Interviewer: The target is a bacterial protein, the phage-Barnase-EndoU-ColicinE5/D-RelE like nuclease 3 domain-containing protein, and the binder is a small helical protein of 88 residues.
Target sequence: MAKVSDRYGNQIEITDERWNHIITGHPELKDFHEEVLETIKKGRRRQDTIDDKKYKYIKDFANLPLGYTHLVVVVKLIKNKFVLTAYGIER
Starting binder sequence: ESNLEILKELKHDFEDFLEDLEYDEENGEEDEDIDELFEKLMQYAEPQFQRIFDSRNFDEEIKKLIRKIEKIFQKILRRYERRKRRKR

Computed backbone of the complex, before any changes:
């Protein structure tokens, strides 16, 4: 279990079970747990266009796998604030 | 925004929606406004596909992304229809 605070005062959790789900779907991210946390801490936040309880944090990193330049961390900000998923993108 | 960037973002939006549905099913937490969210997803997606179709830019990378999004949509649709049947 990891907990991290974003710049807006939310304490957001990522369980070991949720992390295992993320790396099952994105095995290339298995060594990038700290970068996922850093994305929440320092990344730019945007509200999802479709679901107003869902937010995406995005941050650039120099050494991501598969040519990725940024990580995106998808968070639900409801009573239990948690990481839903994460993925890399190339910009 | 290029058509490629539009499709990449759309793919992630569909994936995020599917993740939400799967999470809710696994945790027994079904969102009561799923019909509204599904309609918003379709309303959001339709003009993006129309723009790409109208551009006639269908290189192999674009086709590959469209096929990926279609597969994700079928997974979403199956889960959505099952949820609606359980409500009845």
């Amino acid at each position: 279990m990891a907990k991290v605070s974003d710049r807006y005062g939310n304490q957001i959790e990522i369980t070991d079970e949720r992390w295992n789900h993320i790396i099952t779907g994105h095995p290339e991210l298995k060594d990038f747990h700290e970068e996922v946390l850093e994305t929440i801490k320092k990344g730019r936040r945007r509200q999802d266009t479709i679901d107003d309880k869902k937010y995406k944090y995005i941050k650039d990193f120099a050494n991501l796998p598969l040519g990725y330049t940024h990580l995106v961390v998808v968070v639900k900000l409801i009573k239990n604030k948690f990481v839903l998923t994460a993925y890399g993108i190339e910009r | 925004e290029s058509n490629l960037e539009i499709l990449k973002e759309l793919k992630h939006d569909f994936e995020d929606f599917l993740e939400d549905l799967e999470y809710d099913e696994e945790n027994g937490e079904e969102d009561e406004d799923i019909d509204e969210l599904f309609e918003k997803l379709m309303q959001y997606a339709e003009p993006q596909f129309q723009r790409i179709f109208d551009s006639r830019n269908f290189d192999e990378e674009i086709k590959k992304l469209i096929r990926k999004i279609e597969k994700i949509f079928q997974k979403i649709l199956r889960r959505y229809e099952r949820r609606k049947r359980r409500k009845r």
Every structure and every binding effect we discuss is a computer prediction; none has been measured in a laboratory. The first mutation is Glu19→Leu, in the binder's helix 1. How does it fare?

Designer: It is a poorer predicted binder than the starting design, so the start remains the template. In the template, binder Glu19 hydrogen-bonds to target His21 and also touches target Leu84 and Thr85. Leu19 keeps the contacts with Leu84 and Thr85 but loses His21 altogether, and nearby binder Tyr23 loses its contact with Leu84. The likely reason is polarity: leucine can't hydrogen-bond through its side chain, so greasy contact alone has to do the work.

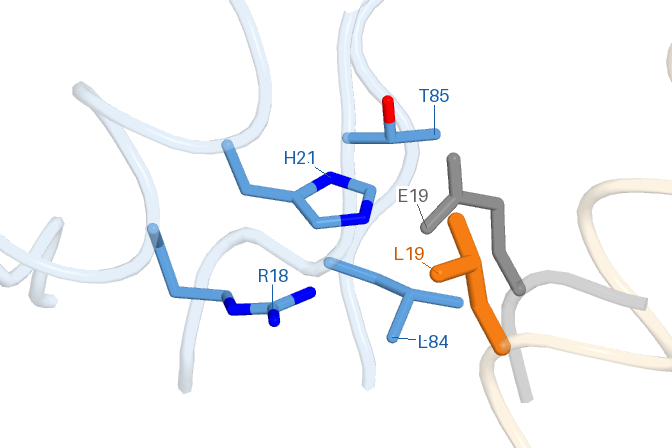
Close-up of Glu19→Leu, with the old side chain in gray, the new one in orange and target residues Arg18, His21, Leu84 and Thr85 in blue. Each close-up shows one of several predicted models, with close polar atoms joined by dashes; the discussion ignores those that don't recur across predictions.

Interviewer: Next is His12→Thr, earlier in the same helix. What does the histidine do, and what happens without it?

Designer: Predicted affinity decreases, and the template stays as it is. Binder His12 lies against target Tyr87. With threonine there, the model no longer places the residue reliably against the target. Threonine is smaller and has no aromatic ring, so it probably offers Tyr87 too little surface.

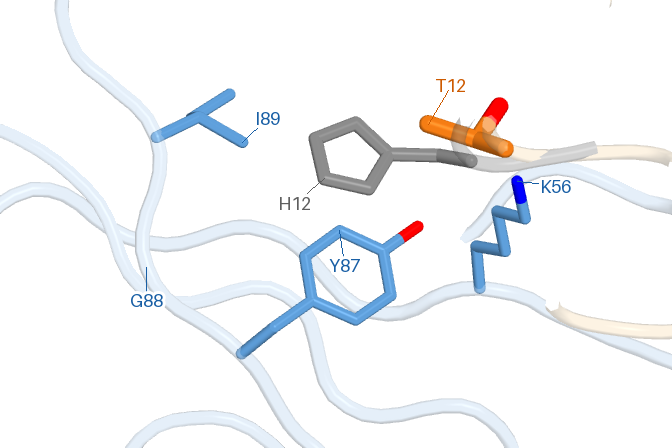
Close-up of His12→Thr, with target residues Lys56, Tyr87, Gly88 and Ile89.

Interviewer: Asp16→Tyr swaps a small acid in helix 1 for a large aromatic residue. Does the extra surface pay?

Designer: Not in the prediction: this is a poorer predicted binder, and the template is unchanged. Binder Asp16 forms a salt bridge with target Lys56 and touches Val74. Tyr16 actually touches more of the target, reaching Asp48, Lys54, Lys56 and Val74, with a hydrogen bond to Asp48. What it gives up is the salt bridge. A neutral side chain facing lysines seems a bad trade, even when it is bigger.

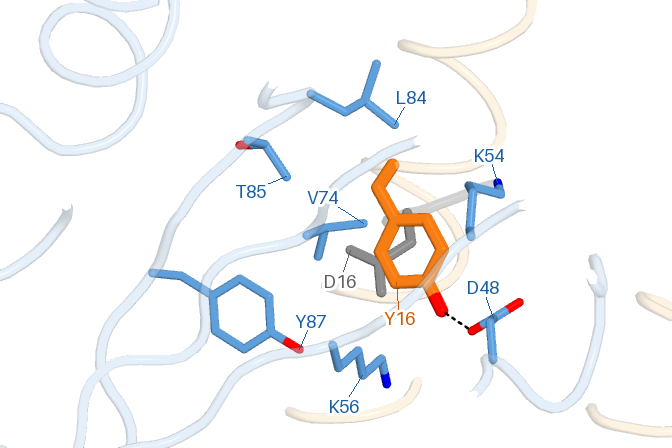
Close-up of Asp16→Tyr, with target residues Asp48, Lys54, Lys56, Val74, Leu84, Thr85 and Tyr87.

Interviewer: Now two mutations together, His12→Lys + Tyr23→Arg, both in helix 1. Where does Tyr23 sit?

Designer: The pair is predicted to be strongly damaging, and it is not kept. Binder Tyr23 rests against target Arg18, Phe82 and Leu84, while His12 covers Tyr87. Neither replacement gets a reliable placement in the model. Both new residues are positively charged, and the target has Arg18 near position 23 and Lys56 near position 12, so repulsion may contribute. The two changes can't be separated here.

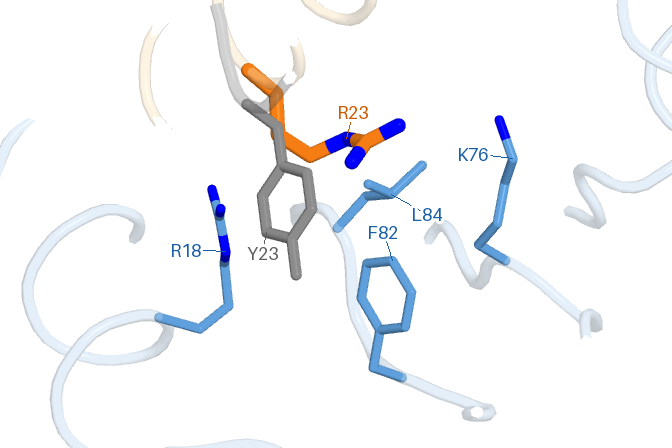
Close-up of Tyr23→Arg, with target residues Arg18, Lys76, Phe82 and Leu84.

Interviewer: Tyr44→Phe, in helix 2, removes only a hydroxyl group. Does the target notice?

Designer: Barely. The mutation is predicted to be tolerated, with affinity about the same, and the template is left alone. Binder Tyr44 touches target Thr49 and Ile50, and Phe44 touches the same two residues. The ring seems to be the useful part, since the tyrosine shows no hydrogen bond to the target through its hydroxyl.

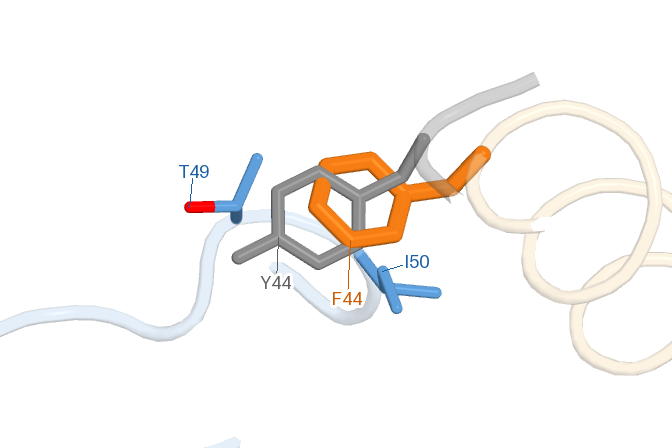
Close-up of Tyr44→Phe, with target residues Thr49 and Ile50.

Interviewer: Then His12→Phe + Leu37→Lys. One keeps an aromatic ring opposite Tyr87; the other puts a positive charge in helix 2, near Asp51 of the target. What is the outcome?

Designer: Predicted affinity decreases sharply, so the template holds. Binder His12 loses its settled contact with target Tyr87 when it becomes phenylalanine, and Leu37 loses its contact with Asp51 when it becomes lysine. On paper, a lysine near an aspartate looks attractive, yet the model gives it no dependable position. The contacts don't say why, or which mutation costs more.

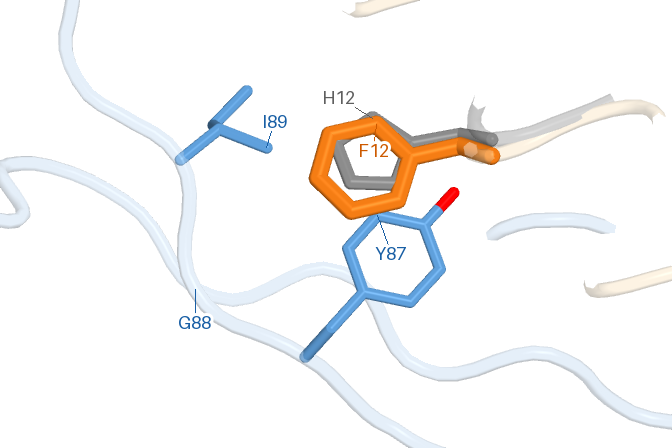
Close-up of His12→Phe, with target residues Tyr87, Gly88 and Ile89.

Interviewer: Back to position 16 with Asp16→Glu. The charge stays and the side chain grows slightly. Is that enough to matter?

Designer: Yes, this is a better predicted binder, and it becomes the new template. Binder Asp16 had one salt bridge, to target Lys56. Glu16 bridges both Lys54 and Lys56, still touches Val74, and adds contact and a hydrogen bond with Tyr87. There are costs: it lies close to the like-charged Asp48, and binder Asp20 loses its own salt bridge with Lys54. The longer acid probably reaches the two lysines better.

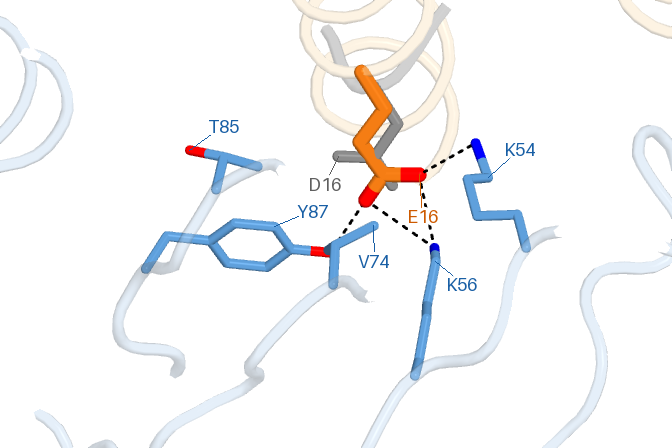
Close-up of Asp16→Glu, with target residues Lys54, Lys56, Val74, Thr85 and Tyr87.

Interviewer: On that template comes His12→Ser + Lys40→Arg. Position 40 is in helix 2, at the edge of the contact with Ile50. What does the pair do?

Designer: It is a much poorer predicted binder, and the Glu16 template stays. Binder Arg40 does gain something: its side chain hydrogen-bonds to the backbone of target Ile50 and lies against that residue. Ser12, however, keeps only a marginal contact with Tyr87. The small serine probably leaves that tyrosine poorly covered, though with two mutations the blame can't be assigned firmly.

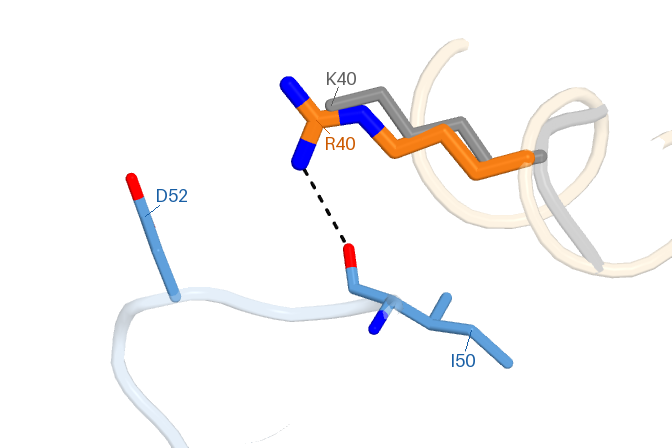
Close-up of Lys40→Arg, with target residues Ile50 and Asp52.

Interviewer: Asp13→Pro + Glu16→Asp puts a proline inside helix 1 and returns position 16 to its original residue. How does that come out?

Designer: It is predicted to be severely damaging, and the template is retained. Binder Asp13 bridges target Lys56, and Glu16 bridges Lys54 and Lys56; after the change, neither position has a trustworthy placement. Going back to Asp16 alone would simply restore the starting design, a smaller step down. That points to Pro13 as a substantial part of the loss, plausibly because proline disrupts a helix and carries no charge for the lysine.

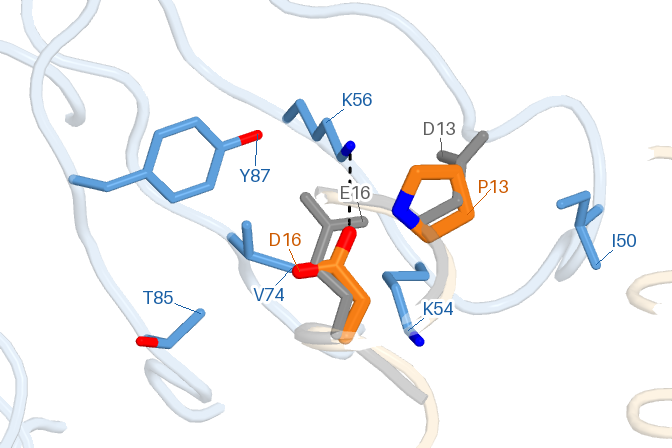
Close-up of Glu16→Asp and Asp13→Pro, with target residues Ile50, Lys54, Lys56, Val74, Thr85 and Tyr87.

Interviewer: Glu19→Ser + Glu22→Gly, both in helix 1. What does Glu19 do in the current template?

Designer: Predicted affinity decreases sharply with this pair, and the template doesn't change. Binder Glu19 now has a salt bridge with target Arg18 as well as its hydrogen bond to His21, and it touches Leu84 and Thr85. Glu22 only grazes His21. Ser19 and Gly22 both lack a confident position. Losing the acid opposite Arg18 is a reasonable suspect, but glycine also loosens helices, and the pair doesn't separate the two effects.

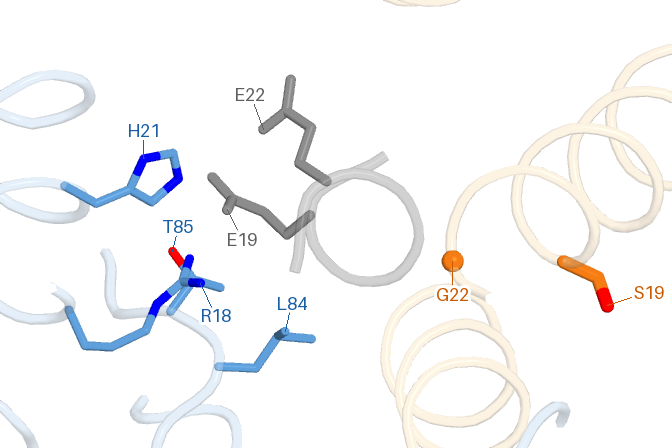
Close-up of Glu19→Ser and Glu22→Gly, the variant laid onto the earlier design's pose, with target residues Arg18, His21, Leu84 and Thr85.

Interviewer: His12→Ile + Glu26→Trp replaces the histidine with a greasy residue and puts a large aromatic near Glu17 of the target. Does either help?

Designer: Together they make a far poorer predicted binder, so the template stands. Binder Glu26 sits close to target Glu17, an unfavorable pairing of like charges, and Trp26 removes that clash and touches Glu17 instead. Ile12, though, makes only faint contact with Lys56 and Tyr87, and binder Asp13 loses its salt bridge with Lys56. Isoleucine is greasy but not aromatic, which may suit Tyr87 less well; the split between the two mutations stays unknown.

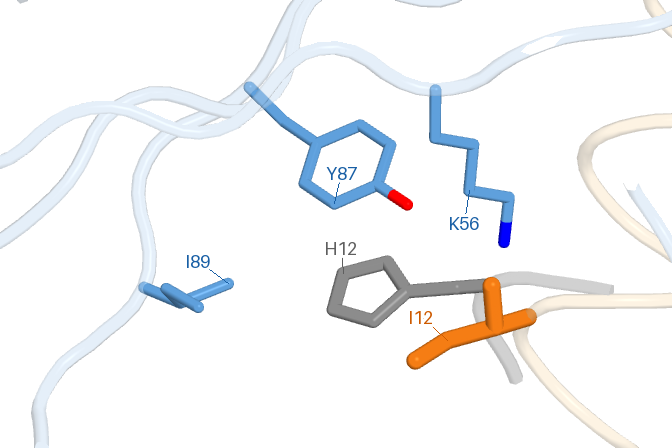
Close-up of His12→Ile, with target residues Lys56, Tyr87 and Ile89.

Interviewer: Glu22→Pro tests position 22 by itself. Since Glu22 hardly meets the target, is the position free to change?

Designer: Not to proline: predicted affinity decreases, and the template is kept. The direct loss is small, just a slight contact with target His21. The neighbors change more, as binder Asp13 loses its salt bridge with Lys56 and Glu19 loses contact with Thr85. Proline fits poorly in the middle of a helix, so the harm probably comes through the shape of helix 1.

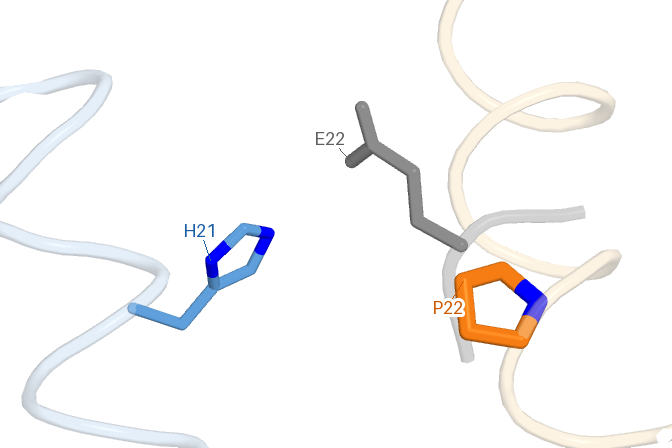
Close-up of Glu22→Pro, with target residue His21.

Interviewer: His12→Ile + Glu19→Tyr brings isoleucine back, with an aromatic residue at position 19. What changes?

Designer: The pair is predicted to be highly damaging, and the template remains. Binder Tyr19 still touches target His21, Leu84 and Thr85, but the salt bridge with Arg18 and the hydrogen bond to His21 are gone. Ile12 again only brushes Lys56 and Tyr87. Nearby, Asp13 loses its bridge to Lys56 and Glu16 its hydrogen bond to Tyr87. Contact without the negative charge seems insufficient at 19, though Ile12 may share the blame.

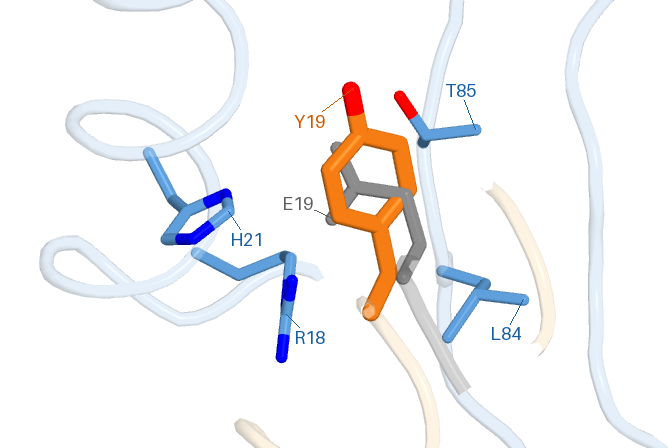
Close-up of Glu19→Tyr, with target residues Arg18, His21, Leu84 and Thr85.

Interviewer: Glu16→Lys reverses the charge at position 16. What does the prediction say?

Designer: It is a much poorer predicted binder, and Glu16 stays in the template. Binder Glu16 bridges target Lys54 and Lys56, whereas Lys16 has no reliable placement. Putting a positive charge in front of two lysines most likely replaces attraction with repulsion.

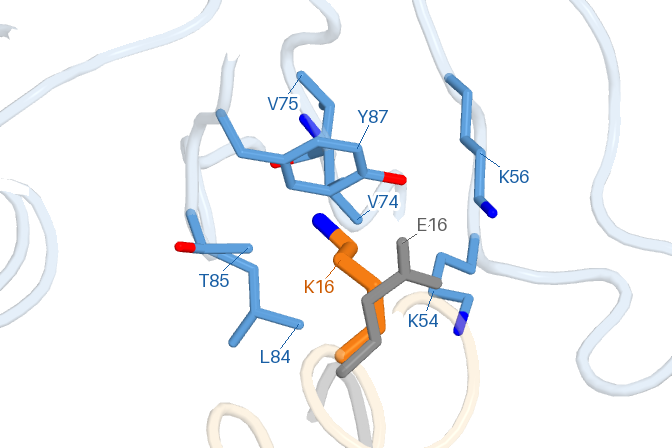
Close-up of Glu16→Lys, the variant laid onto the earlier design's pose, with target residues Lys54, Lys56, Val74, Val75, Leu84, Thr85 and Tyr87.

Interviewer: Arg82→Glu also reverses a charge, this time in helix 3. Is the effect similar?

Designer: No, it is predicted to be tolerated, with affinity essentially unchanged, and the template is not updated. Neither binder Arg82 nor Glu82 has a lasting contact with the target. A charge swap probably matters little this far from the interface.

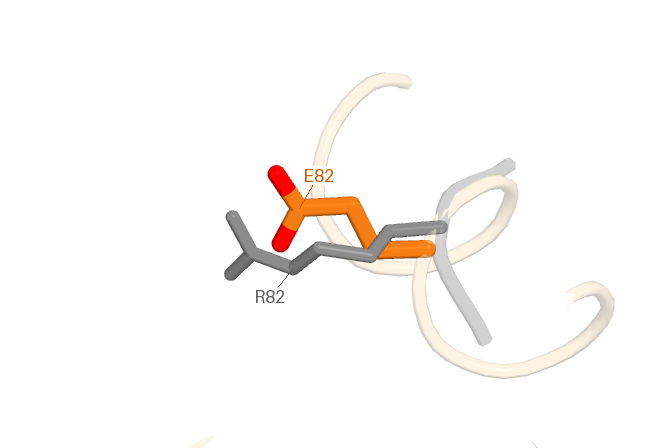
Close-up of Arg82→Glu, with no target residue close enough to be drawn.

Interviewer: Glu16→Met + Asp31→Asn gives position 16 a neutral, greasy side chain and removes a charge from a loop. Where does that leave the design?

Designer: As a poorer predicted binder, so the template holds. Binder Met16 touches target Val74 and Thr85 but gives up both salt bridges and the hydrogen bond to Tyr87. There are gains, with His12 hydrogen-bonding to Lys56 and Tyr87 and Asp20 bridging Lys54, while Asp13 loses Lys56. Position 31 has no steady target contact either way, so the lost charge at 16 is the likelier cause, though not an isolated one.

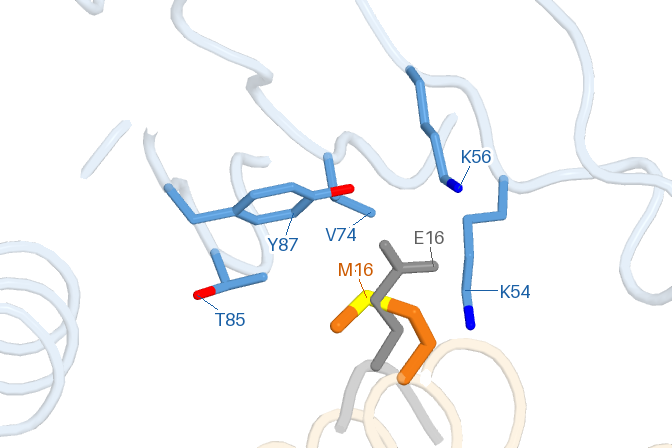
Close-up of Glu16→Met, with target residues Lys54, Lys56, Val74, Thr85 and Tyr87.

Interviewer: Asp31→Gly then tests that loop position without any change at 16. Does it matter?

Designer: Hardly at all: predicted affinity stays about level, and the template carries on unchanged. Neither binder Asp31 nor Gly31 holds a steady contact with the target, which probably explains the indifference.

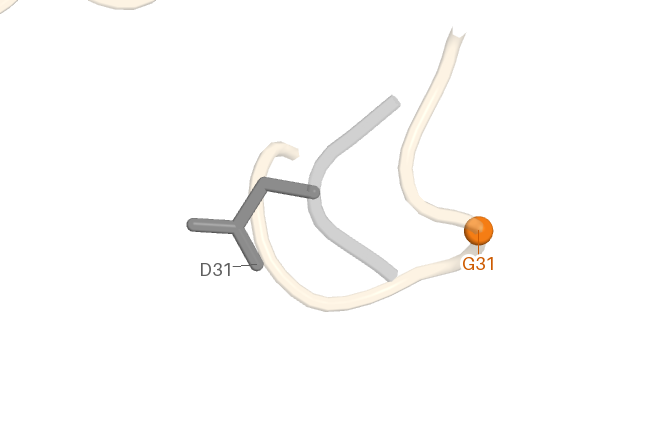
Close-up of Asp31→Gly, the old binder laid onto the new pose, with no target residue close enough to be drawn.

Interviewer: Asp13→Glu + Asp20→Ser lengthens one acid in helix 1 and removes another. What is the result?

Designer: Predicted affinity increases, and this design becomes the template. Binder Asp13 bridged target Lys56; Glu13 bridges Lys54 and Lys56 and touches Ile50, while still lying near the like-charged Asp48. Asp20 had a salt bridge with Lys76 but sat close to Asp51, and Ser20 gives up both the attraction and the repulsion. Tyr23 also gains a hydrogen bond to Asn80. The longer acid at 13 probably helps, but the pair doesn't show how much each mutation adds.

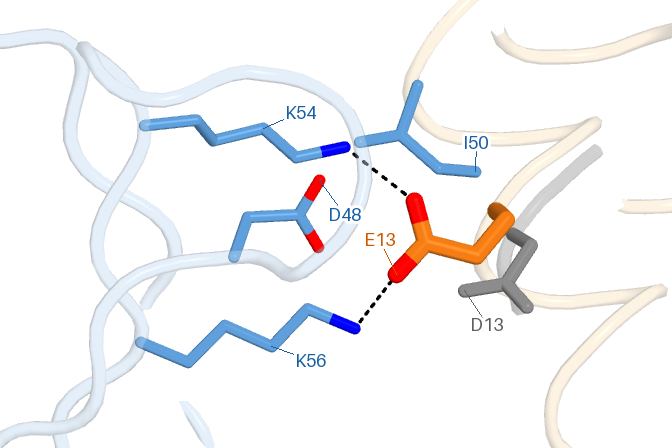
Close-up of Asp13→Glu, with target residues Asp48, Ile50, Lys54 and Lys56.

Interviewer: Tyr23→Gln + Leu37→His changes one contact residue in each of the first two helices. How does this pair compare with the new template?

Designer: It is a poorer predicted binder, and the template is kept. Binder Gln23 hydrogen-bonds to target Arg18 and still touches Phe82, but it loses the hydrogen bond to Asn80. His37 touches Ile50 as well as Asp51, so that side doesn't look weaker by contact. Glu13, Glu16 and Glu19 each lose a contact nearby. Losing tyrosine's aromatic ring is a plausible cost, though the pair leaves it unproven.

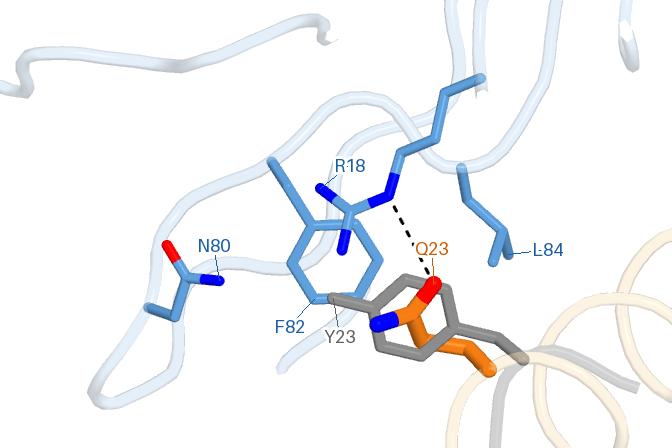
Close-up of Tyr23→Gln, with target residues Arg18, Asn80, Phe82 and Leu84.

Interviewer: Which design finishes on top?

Designer: The one with Asp13→Glu, Asp16→Glu and Asp20→Ser. It is a far better predicted binder than the start.
Final binder sequence: ESNLEILKELKHEFEEFLESLEYDEENGEEDEDIDELFEKLMQYAEPQFQRIFDSRNFDEEIKKLIRKIEKIFQKILRRYERRKRRKR

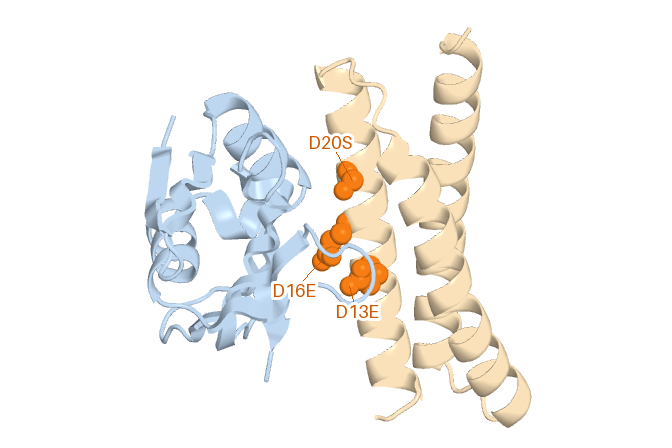
The whole final complex, with the target in pale blue, the binder in pale orange and the side chains that differ from the start as orange spheres.

Interviewer: So what does this target want from a binder?

Designer: The predictions favor a helix with acids facing the target's basic residues. At 16, glutamate opposite Lys54 and Lys56 beats aspartate, tyrosine and lysine, and methionine also loses, though alongside another mutation. Glutamate at 13 looks good too, but it arrives together with Ser20. At 19, glutamate serves Arg18 and His21; leucine alone is worse, and serine and tyrosine fail in pairs.

Around those acids, the predictions favor histidine at 12 against Tyr87. Threonine alone is worse, and lysine, phenylalanine, serine and isoleucine all appear in failing pairs. Tyrosine at 23 and leucine at 37 also look worth keeping, on evidence from pairs only. Position 44 wants an aromatic ring, and tyrosine or phenylalanine will do.

What to avoid is a positive charge facing Lys54 and Lys56, greasy or neutral replacements for the key acids, and proline within helix 1. Extra contact doesn't make up for a lost salt bridge at 16, as tyrosine shows. Positions 31 and 82, away from the target, seem to have little influence on predicted binding.